Researcher: The target is an N-acetyltransferase domain-containing protein from Bacillales, and the site is a helical stretch with nearby loops.

Its sequence: MKDIDSKMIDQSIQHLLSYAMSSNAVIQEYDKYIYLSNRKLYAFLSENMTIGCIGIEIFETSNCIIKHLAVLPTQREMNVATKMIDFITEKHSLTQISAETDGEAVGFYEKYGFEITSLGEKYPGVERFLCIYKTISNS

The starting 88-residue minibinder: SMTPLERAAEAVKKLINSRPEPEEELSALLSLARFIHQQIAKGPEETDFEEAISRVRRVRREFPDVDPAALQAILELVEEGQAEAPSQ

Co-folded model of the target and the binder:
Amino acid sequence: MKDIDSKMIDQSIQHLLSYAMSSNAVIQEYDKYIYLSNRKLYAFLSENMTIGCIGIEIFETSNCIIKHLAVLPTQREMNVATKMIDFITEKHSLTQISAETDGEAVGFYEKYGFEITSLGEKYPGVERFLCIYKTISNS
Amino acid sequence: SMTPLERAAEAVKKLINSRPEPEEELSALLSLARFIHQQIAKGPEETDFEEAISRVRRVRREFPDVDPAALQAILELVEEGQAEAPSQ
Repeated sequence: MKDIDSKMIDQSIQHLLSYAMSSNAVIQEYDKYIYLSNRKLYAFLSENMTIGCIGIEIFETSNCIIKHLAVLPTQREMNVATKMIDFITEKHSLTQISAETDGEAVGFYEKYGFEITSLGEKYPGVERFLCIYKTISNS
Repeated sequence: SMTPLERAAEAVKKLINSRPEPEEELSALLSLARFIHQQIAKGPEETDFEEAISRVRRVRREFPDVDPAALQAILELVEEGQAEAPSQ
């Protein structure tokens, strides 16, 4: 996993982020990772290829929101996304992770161990889900 | 040592992290930071100092509640960079 901090976005990162948001939003969202001190962007590399990325917002020291999670379509194994969440959890000593997602991705979060709550249809025909994972750091 | 324009970019970054409230204010400050970094990458002979000054003034005018003293300091750093740039 590599910490992404370049002022100029790499083409591979721009490509990955375009799977998680509209292409028009990529540069502005990338800038938030570069300029906001509570945001971090990490890349997953396999054989010197960037195949996934995870973008997070950290608050209250040990709480995290996953803002963006993307894996190349040809590399969409459950273990890449799992490895990225495991990495940020350990690196930042996280006690809670949350994400808001759609019906296509919610199954992954549930299988990982997130508690899922429906937020209803925030847009017509589009159900959204709040996913919360509490780590066991002192049991 | 840092150039005046590099110091301006750092001052914008500090202002960004002082928790601007609305998304519009944040978007304007991010755009300003990106523009300044693009000018730094060009070098002083190709830097558009007049546009940088104009952009700082626009943020100050459009968002009067965003730390006016910080924006004035940023403006002065950009103007210092302009005064130090080669003439031609």

Modeller: The binder's first two helices face target residues I27 to Y35, plus loop residues including K7, L36 and S37. All structures and changes in binding here are computed, not measured.

Researcher: What happens with binder mutations I16V, S27Y and L30G? On the target, I16 touches Y35, S27 hydrogen-bonds to Q28, and L30 lies against D31, K32 and Y35.

Modeller: A large predicted loss, with no reliable binding pose. Glycine probably removes packing and loosens helix 2, though the other mutations may contribute.

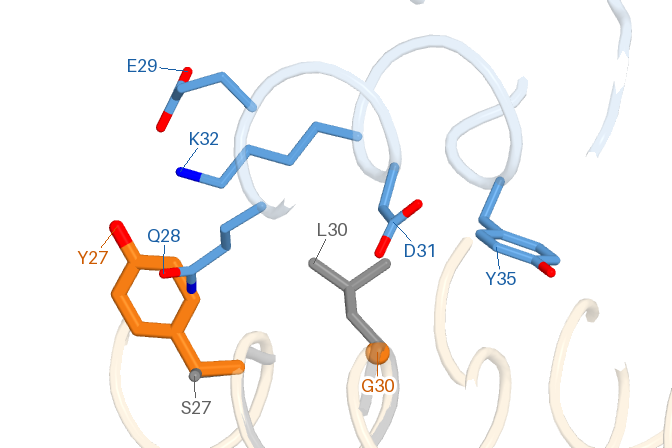
L30G and S27Y overlaid on the earlier pose near Q28, D31, K32 and Y35, with old side chains gray, new ones orange and target residues blue. The close-ups each come from a single predicted structure, whose polar contacts are dashed; the text counts only contacts that most of the models share.

Researcher: And T3S, in a binder loop with no lasting target contact?

Modeller: It is predicted to be advantageous, and this design becomes the current lead. S3 makes no steady contact either, so the interface doesn't explain the gain.

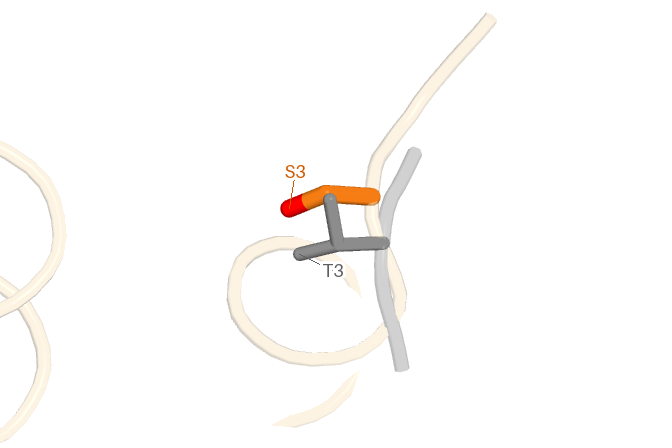
T3S, with no target residue close enough to show.

Researcher: Next are V12L and K13R in helix 1, and H37D in helix 2. V12 has no steady partner, K13 grazes target I34 and Y35, and H37 touches K7 and Y35, hydrogen-bonding to the latter.

Modeller: A predicted gain, and all three carry forward. R13 rests on Y35 and hydrogen-bonds to the I34 backbone, despite lying near positive K7. D37 keeps the histidine's contacts and adds a salt bridge to K7. L12 stays off the interface, and binder L30 loses target K32. The new polar bonds plausibly help, but no mutation can be credited alone.

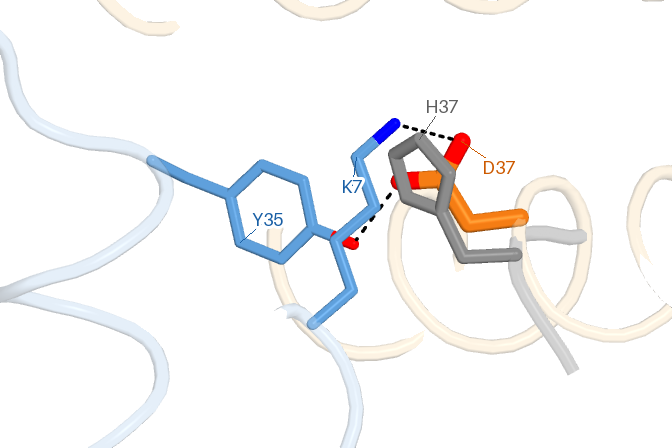
H37D beside target K7 and Y35.

Researcher: What about R13F, R34K and D37W? R13 and D37 make the contacts just described, while R34, in helix 2, touches target I27 and forms a salt bridge with D31.

Modeller: This is expected to be a much weaker binder. K34 keeps the bridge but loses I27. F13 touches Y35 and S37, and W37 touches K7 and Y35, but their predecessors' polar bonds disappear, as do contacts from binder S27, L30 and A33. Aromatic packing seems a poor substitute here.

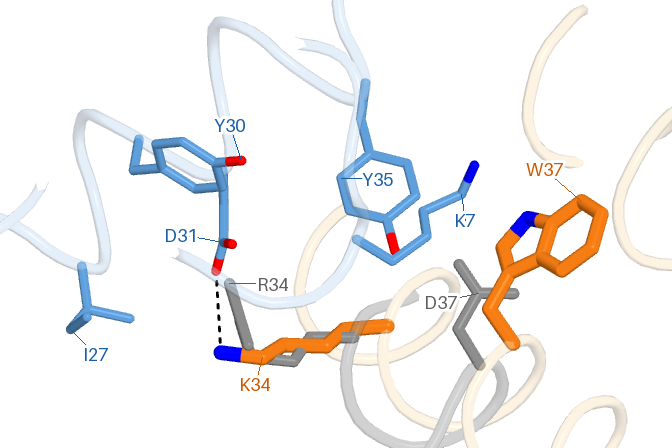
R34K and D37W with target K7, I27, D31 and Y35.

Researcher: Consider N17W, A33W and R34F. N17, in helix 1, hydrogen-bonds to target S37 and the Y35 backbone, and touches L36. A33, in helix 2, sits against Y35 and bonds to it through its own backbone. R34 holds I27 and D31.

Modeller: The set is predicted to be severely damaging, leaving no dependable pose. Large rings probably crowd the surface around Y35 while displacing polar bonds.

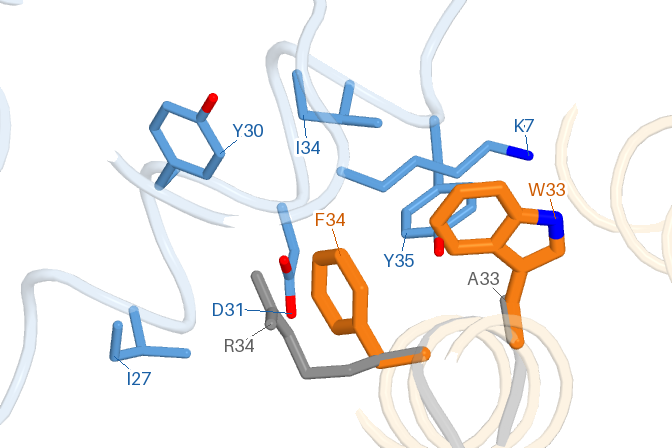
R34F and A33W on the earlier pose, near target I27, D31 and Y35.

Researcher: How do S27K, A33L and R34G fare? S27 bonds to target Q28, A33 meets Y35, and R34 reaches I27 and D31.

Modeller: The predicted loss is large, and the binder's placement becomes uncertain. Glycine cannot bridge to D31 and may also destabilize the helix.

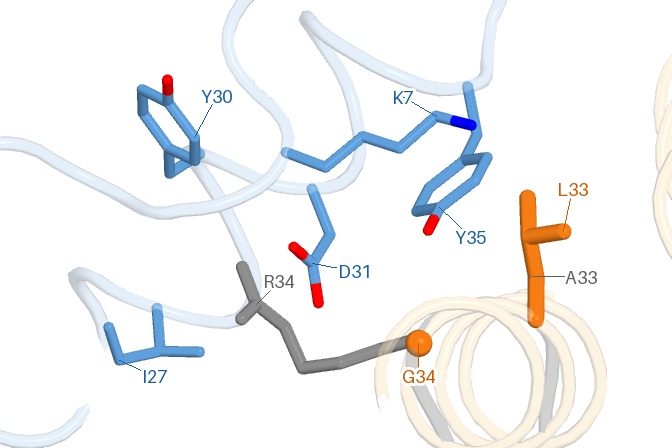
R34G and A33L on the earlier pose, beside target I27, D31 and Y35.

Researcher: And R34L alone, at that same contact with target I27 and D31?

Modeller: That is predicted to be highly damaging. L34 only brushes K7, D31 and Y35. Leucine suits helices well, so the likely cause is the missing reach and positive charge of arginine.

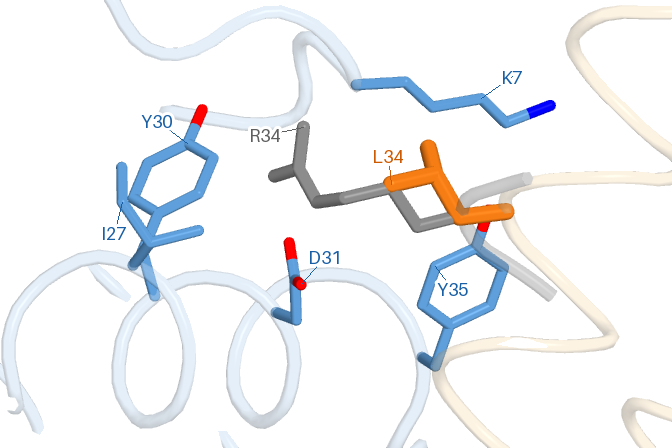
R34L among target K7, I27, D31 and Y35.

Researcher: What of N17V, L30Y and D37R? N17 engages target Y35 through S37, L30 touches D31 and Y35, and D37 bonds to K7 and Y35.

Modeller: A far weaker binder is expected, with no settled pose. Valine lacks asparagine's hydrogen-bonding amide, tyrosine may be too large, and arginine probably repels K7.

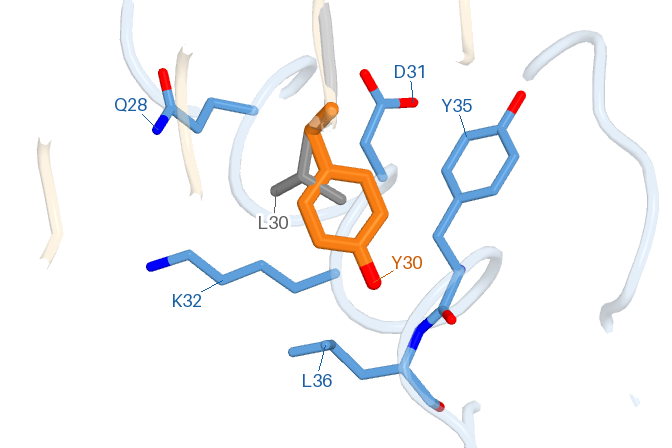
L30Y on the earlier pose, near target D31, K32 and Y35.

Researcher: R61E reverses a charge in binder helix 3, which has no steady contact at that position. What follows?

Modeller: It is predicted to be tolerated, with essentially no change, so the current lead keeps R61. Binder L30 regains target K32, but E61 stays off the interface, which may be why its charge matters little.

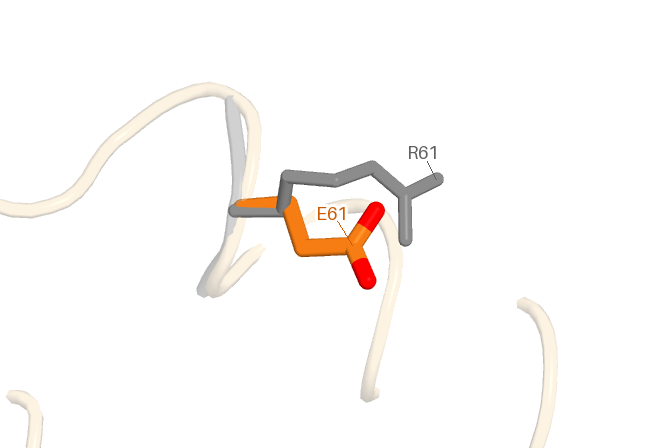
R61E, with no target residue nearby.

Researcher: Take N17T, R34S and D37M. N17 bonds to target Y35 and S37, while R34 pairs with D31 and D37 with K7.

Modeller: They bring a large predicted loss and no trustworthy pose. Neither salt bridge can form with these neutral replacements, and threonine may not reach asparagine's partners.

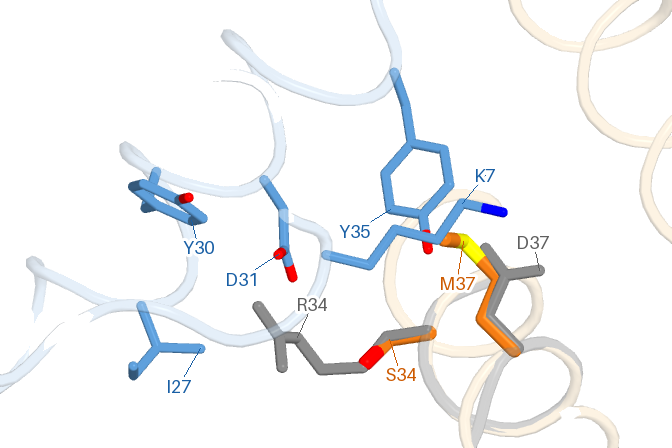
R34S and D37M on the earlier pose, with target K7, D31 and Y35.

Researcher: And N17G, L30Y and R34Y? N17 meets target Y35 through S37, L30 covers D31 and Y35, and R34 contacts I27 and D31.

Modeller: This design is expected to bind much more weakly and cannot be placed reliably. Losing the amide and the positive charge could explain that, as could crowding by the tyrosines.

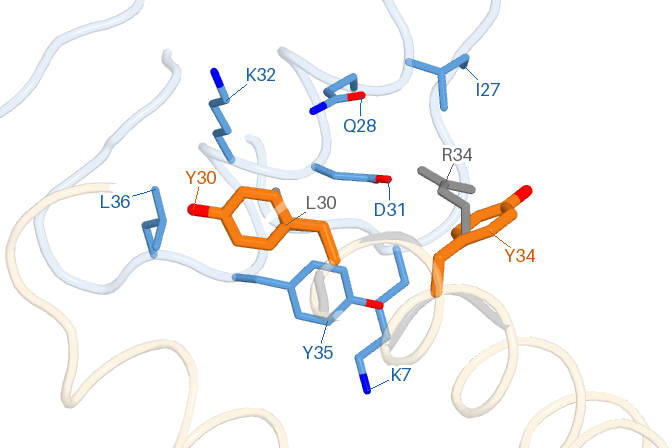
R34Y and L30Y on the earlier pose, facing target I27, D31, K32 and Y35.

Researcher: What about E21Y in a binder loop, I36F in helix 2 and V78L in helix 4? None of the original residues consistently touches the target.

Modeller: Together they give a predicted gain and join the current lead. The new residues make no steady target contact either, although binder L30 again touches target K32. Better packing within the binder is possible, but the contacts don't establish a cause.

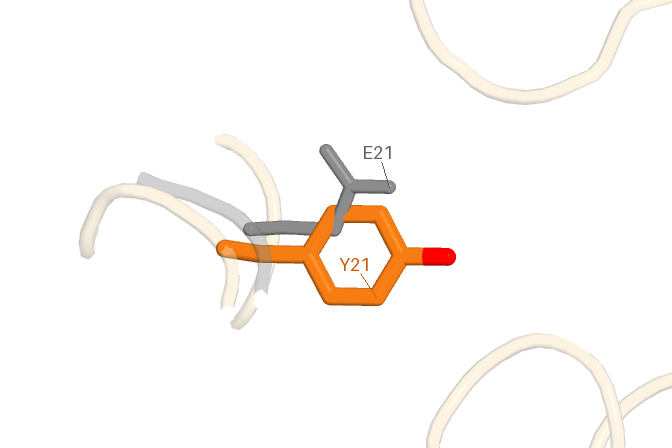
E21Y, with no target residue within drawing range.

Researcher: Now E23H, A33W and R34L. E23, in helix 2, bonds to target Q28 and bridges to K32, near negative E29. A33 sits on Y35. R34 holds I27 and D31, and in the current lead also bonds to the K7 backbone.

Modeller: These are predicted to be very damaging, and no clear pose emerges. R34L already carries a large predicted cost alone, so this says little about the other two.

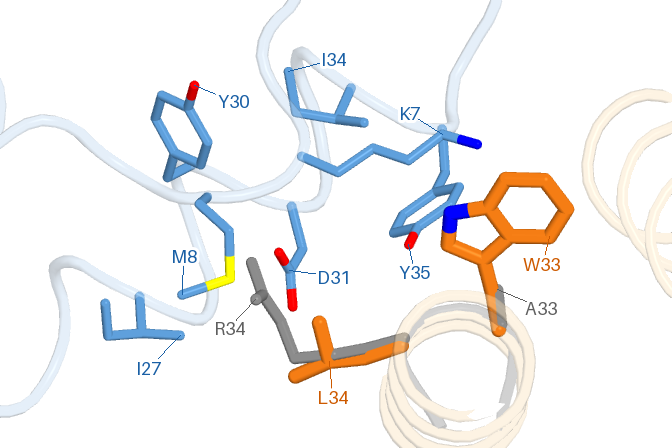
R34L and A33W on the earlier pose, near target K7, I27, D31 and Y35.

Researcher: How about S27E, A33L and I40A, all in helix 2? S27 now just grazes target Q28, A33 bonds to Y35, and I40 has no steady target partner.

Modeller: A predicted loss, though not a drastic one. E27 lies near target E29, a like charge, and L33 touches Y35 without the backbone hydrogen bond. Binder E23 also loses Q28, and L30 loses D31. Repulsion and extra bulk may be shifting the helix.

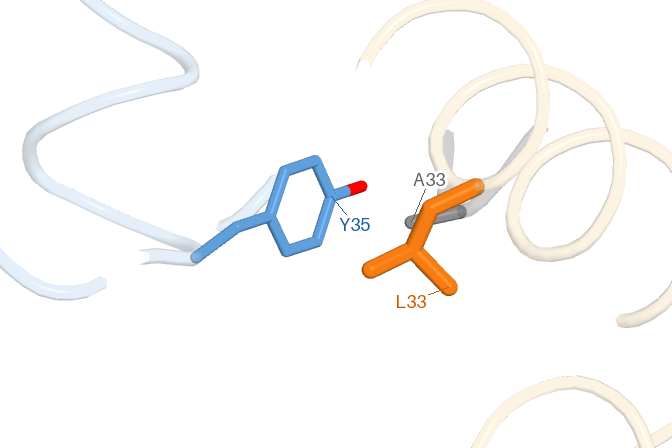
A33L against target Y35.

Researcher: And F36I and Q38E in helix 2, with V59I in helix 3? All three positions lack lasting target contacts.

Modeller: The design is predicted to be neutral, and the current lead stays. The replacements also remain off the interface. Since position 36 reverts here, phenylalanine may be dispensable, though the accompanying mutations could mask its effect.

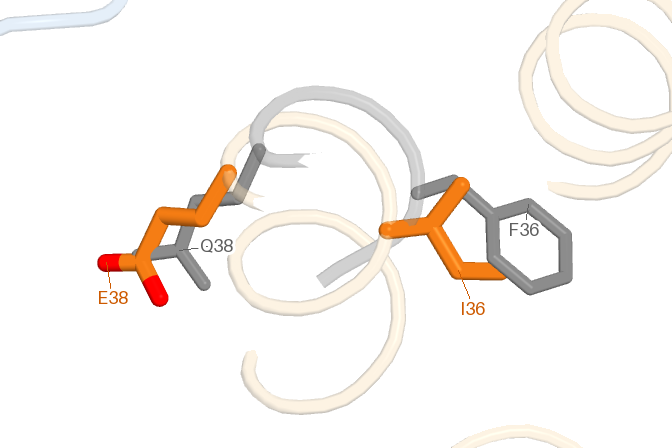
F36I and Q38E, with no target residue close by.

Researcher: What do R13D, S27H and D37K do? R13 contacts target I34 and Y35, S27 skims Q28, and D37 bonds to K7 and Y35.

Modeller: The expected binder is far weaker, without a convincing pose. Aspartate is probably too short to reach the I34 backbone, and lysine would put a positive charge beside K7.

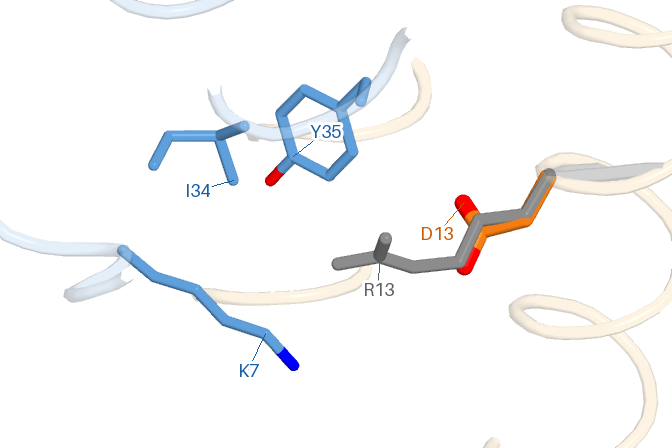
R13D on the earlier pose, with target K7, I34 and Y35.

Researcher: Then E23K, A33T and R34M? E23 pairs with target K32, A33 meets Y35, and R34 engages K7, I27 and D31.

Modeller: A large loss is predicted, with the pose unresolved. Lysine may repel K32, branched threonine may crowd Y35, and methionine offers length but no charge for D31.

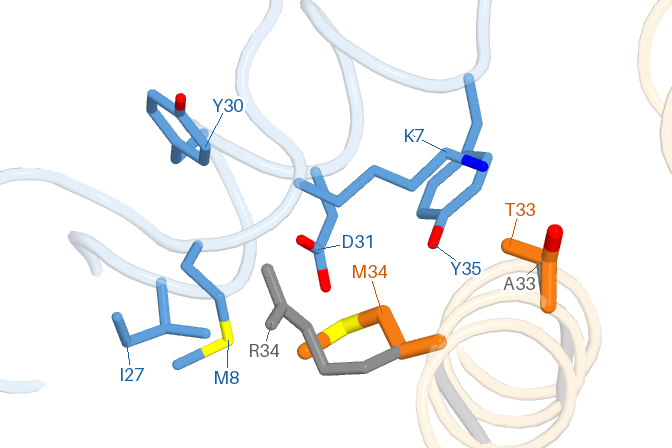
R34M and A33T on the earlier pose, beside target K7, I27, D31 and Y35.

Researcher: And R13E, N17Y and L30H? R13 touches target I34 and Y35, N17 spans Y35 through S37, and L30 rests on D31, K32 and Y35.

Modeller: They are predicted to be strongly damaging, and no reliable complex results. Helix 1 probably loses its bonds to the target backbone, while polar histidine may pack less well than leucine.

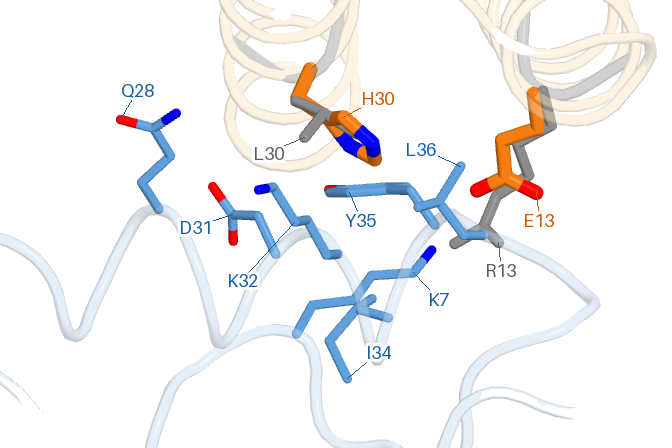
L30H and R13E on the earlier pose, near target D31, K32, I34 and Y35.

Researcher: Which design is best overall?

Modeller: The one carrying T3S, V12L, K13R, E21Y, I36F, H37D and V78L. It is expected to be a much stronger binder than the start, and its interface is confidently modelled.

Its sequence: SMSPLERAAEALRKLINSRPYPEEELSALLSLARFFDQQIAKGPEETDFEEAISRVRRVRREFPDVDPAALQAILELLEEGQAEAPSQ

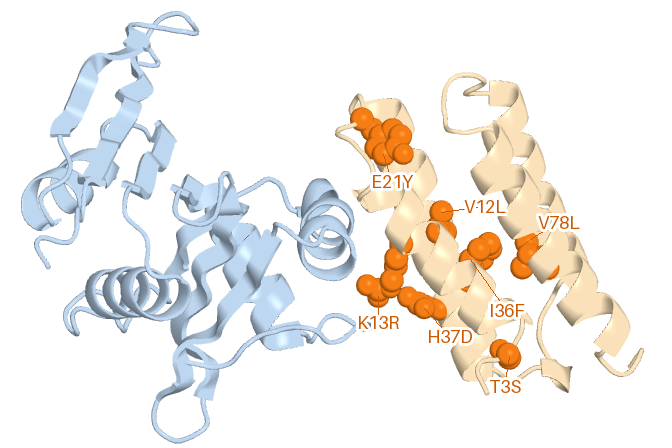
The final complex, with the target pale blue, the binder pale orange and side chains that differ from the start as orange spheres.

Researcher: So what does this target want from a binder?

Modeller: The predictions favor surrounding target Y35 with binder R13, L30, A33 and D37, and matching the charges around it: R34 to target D31, D37 to K7, and E23 to K32. Binder R13 and N17 add hydrogen bonds to the target backbone, while L26 lies against target L36.

The clearest evidence is for arginine at 34, the only interface position mutated alone. The combined mutations suggest a long hydrogen-bond donor at 13, a compact amide at 17, an aliphatic side chain at 30, a small one at 33, and acids at 23 and 37. They argue against large rings at these contacts, a neutral residue at 34, a positive charge at 23 or 37, and an acid at 27. Positions outside the interface appear more forgiving and can yield predicted gains.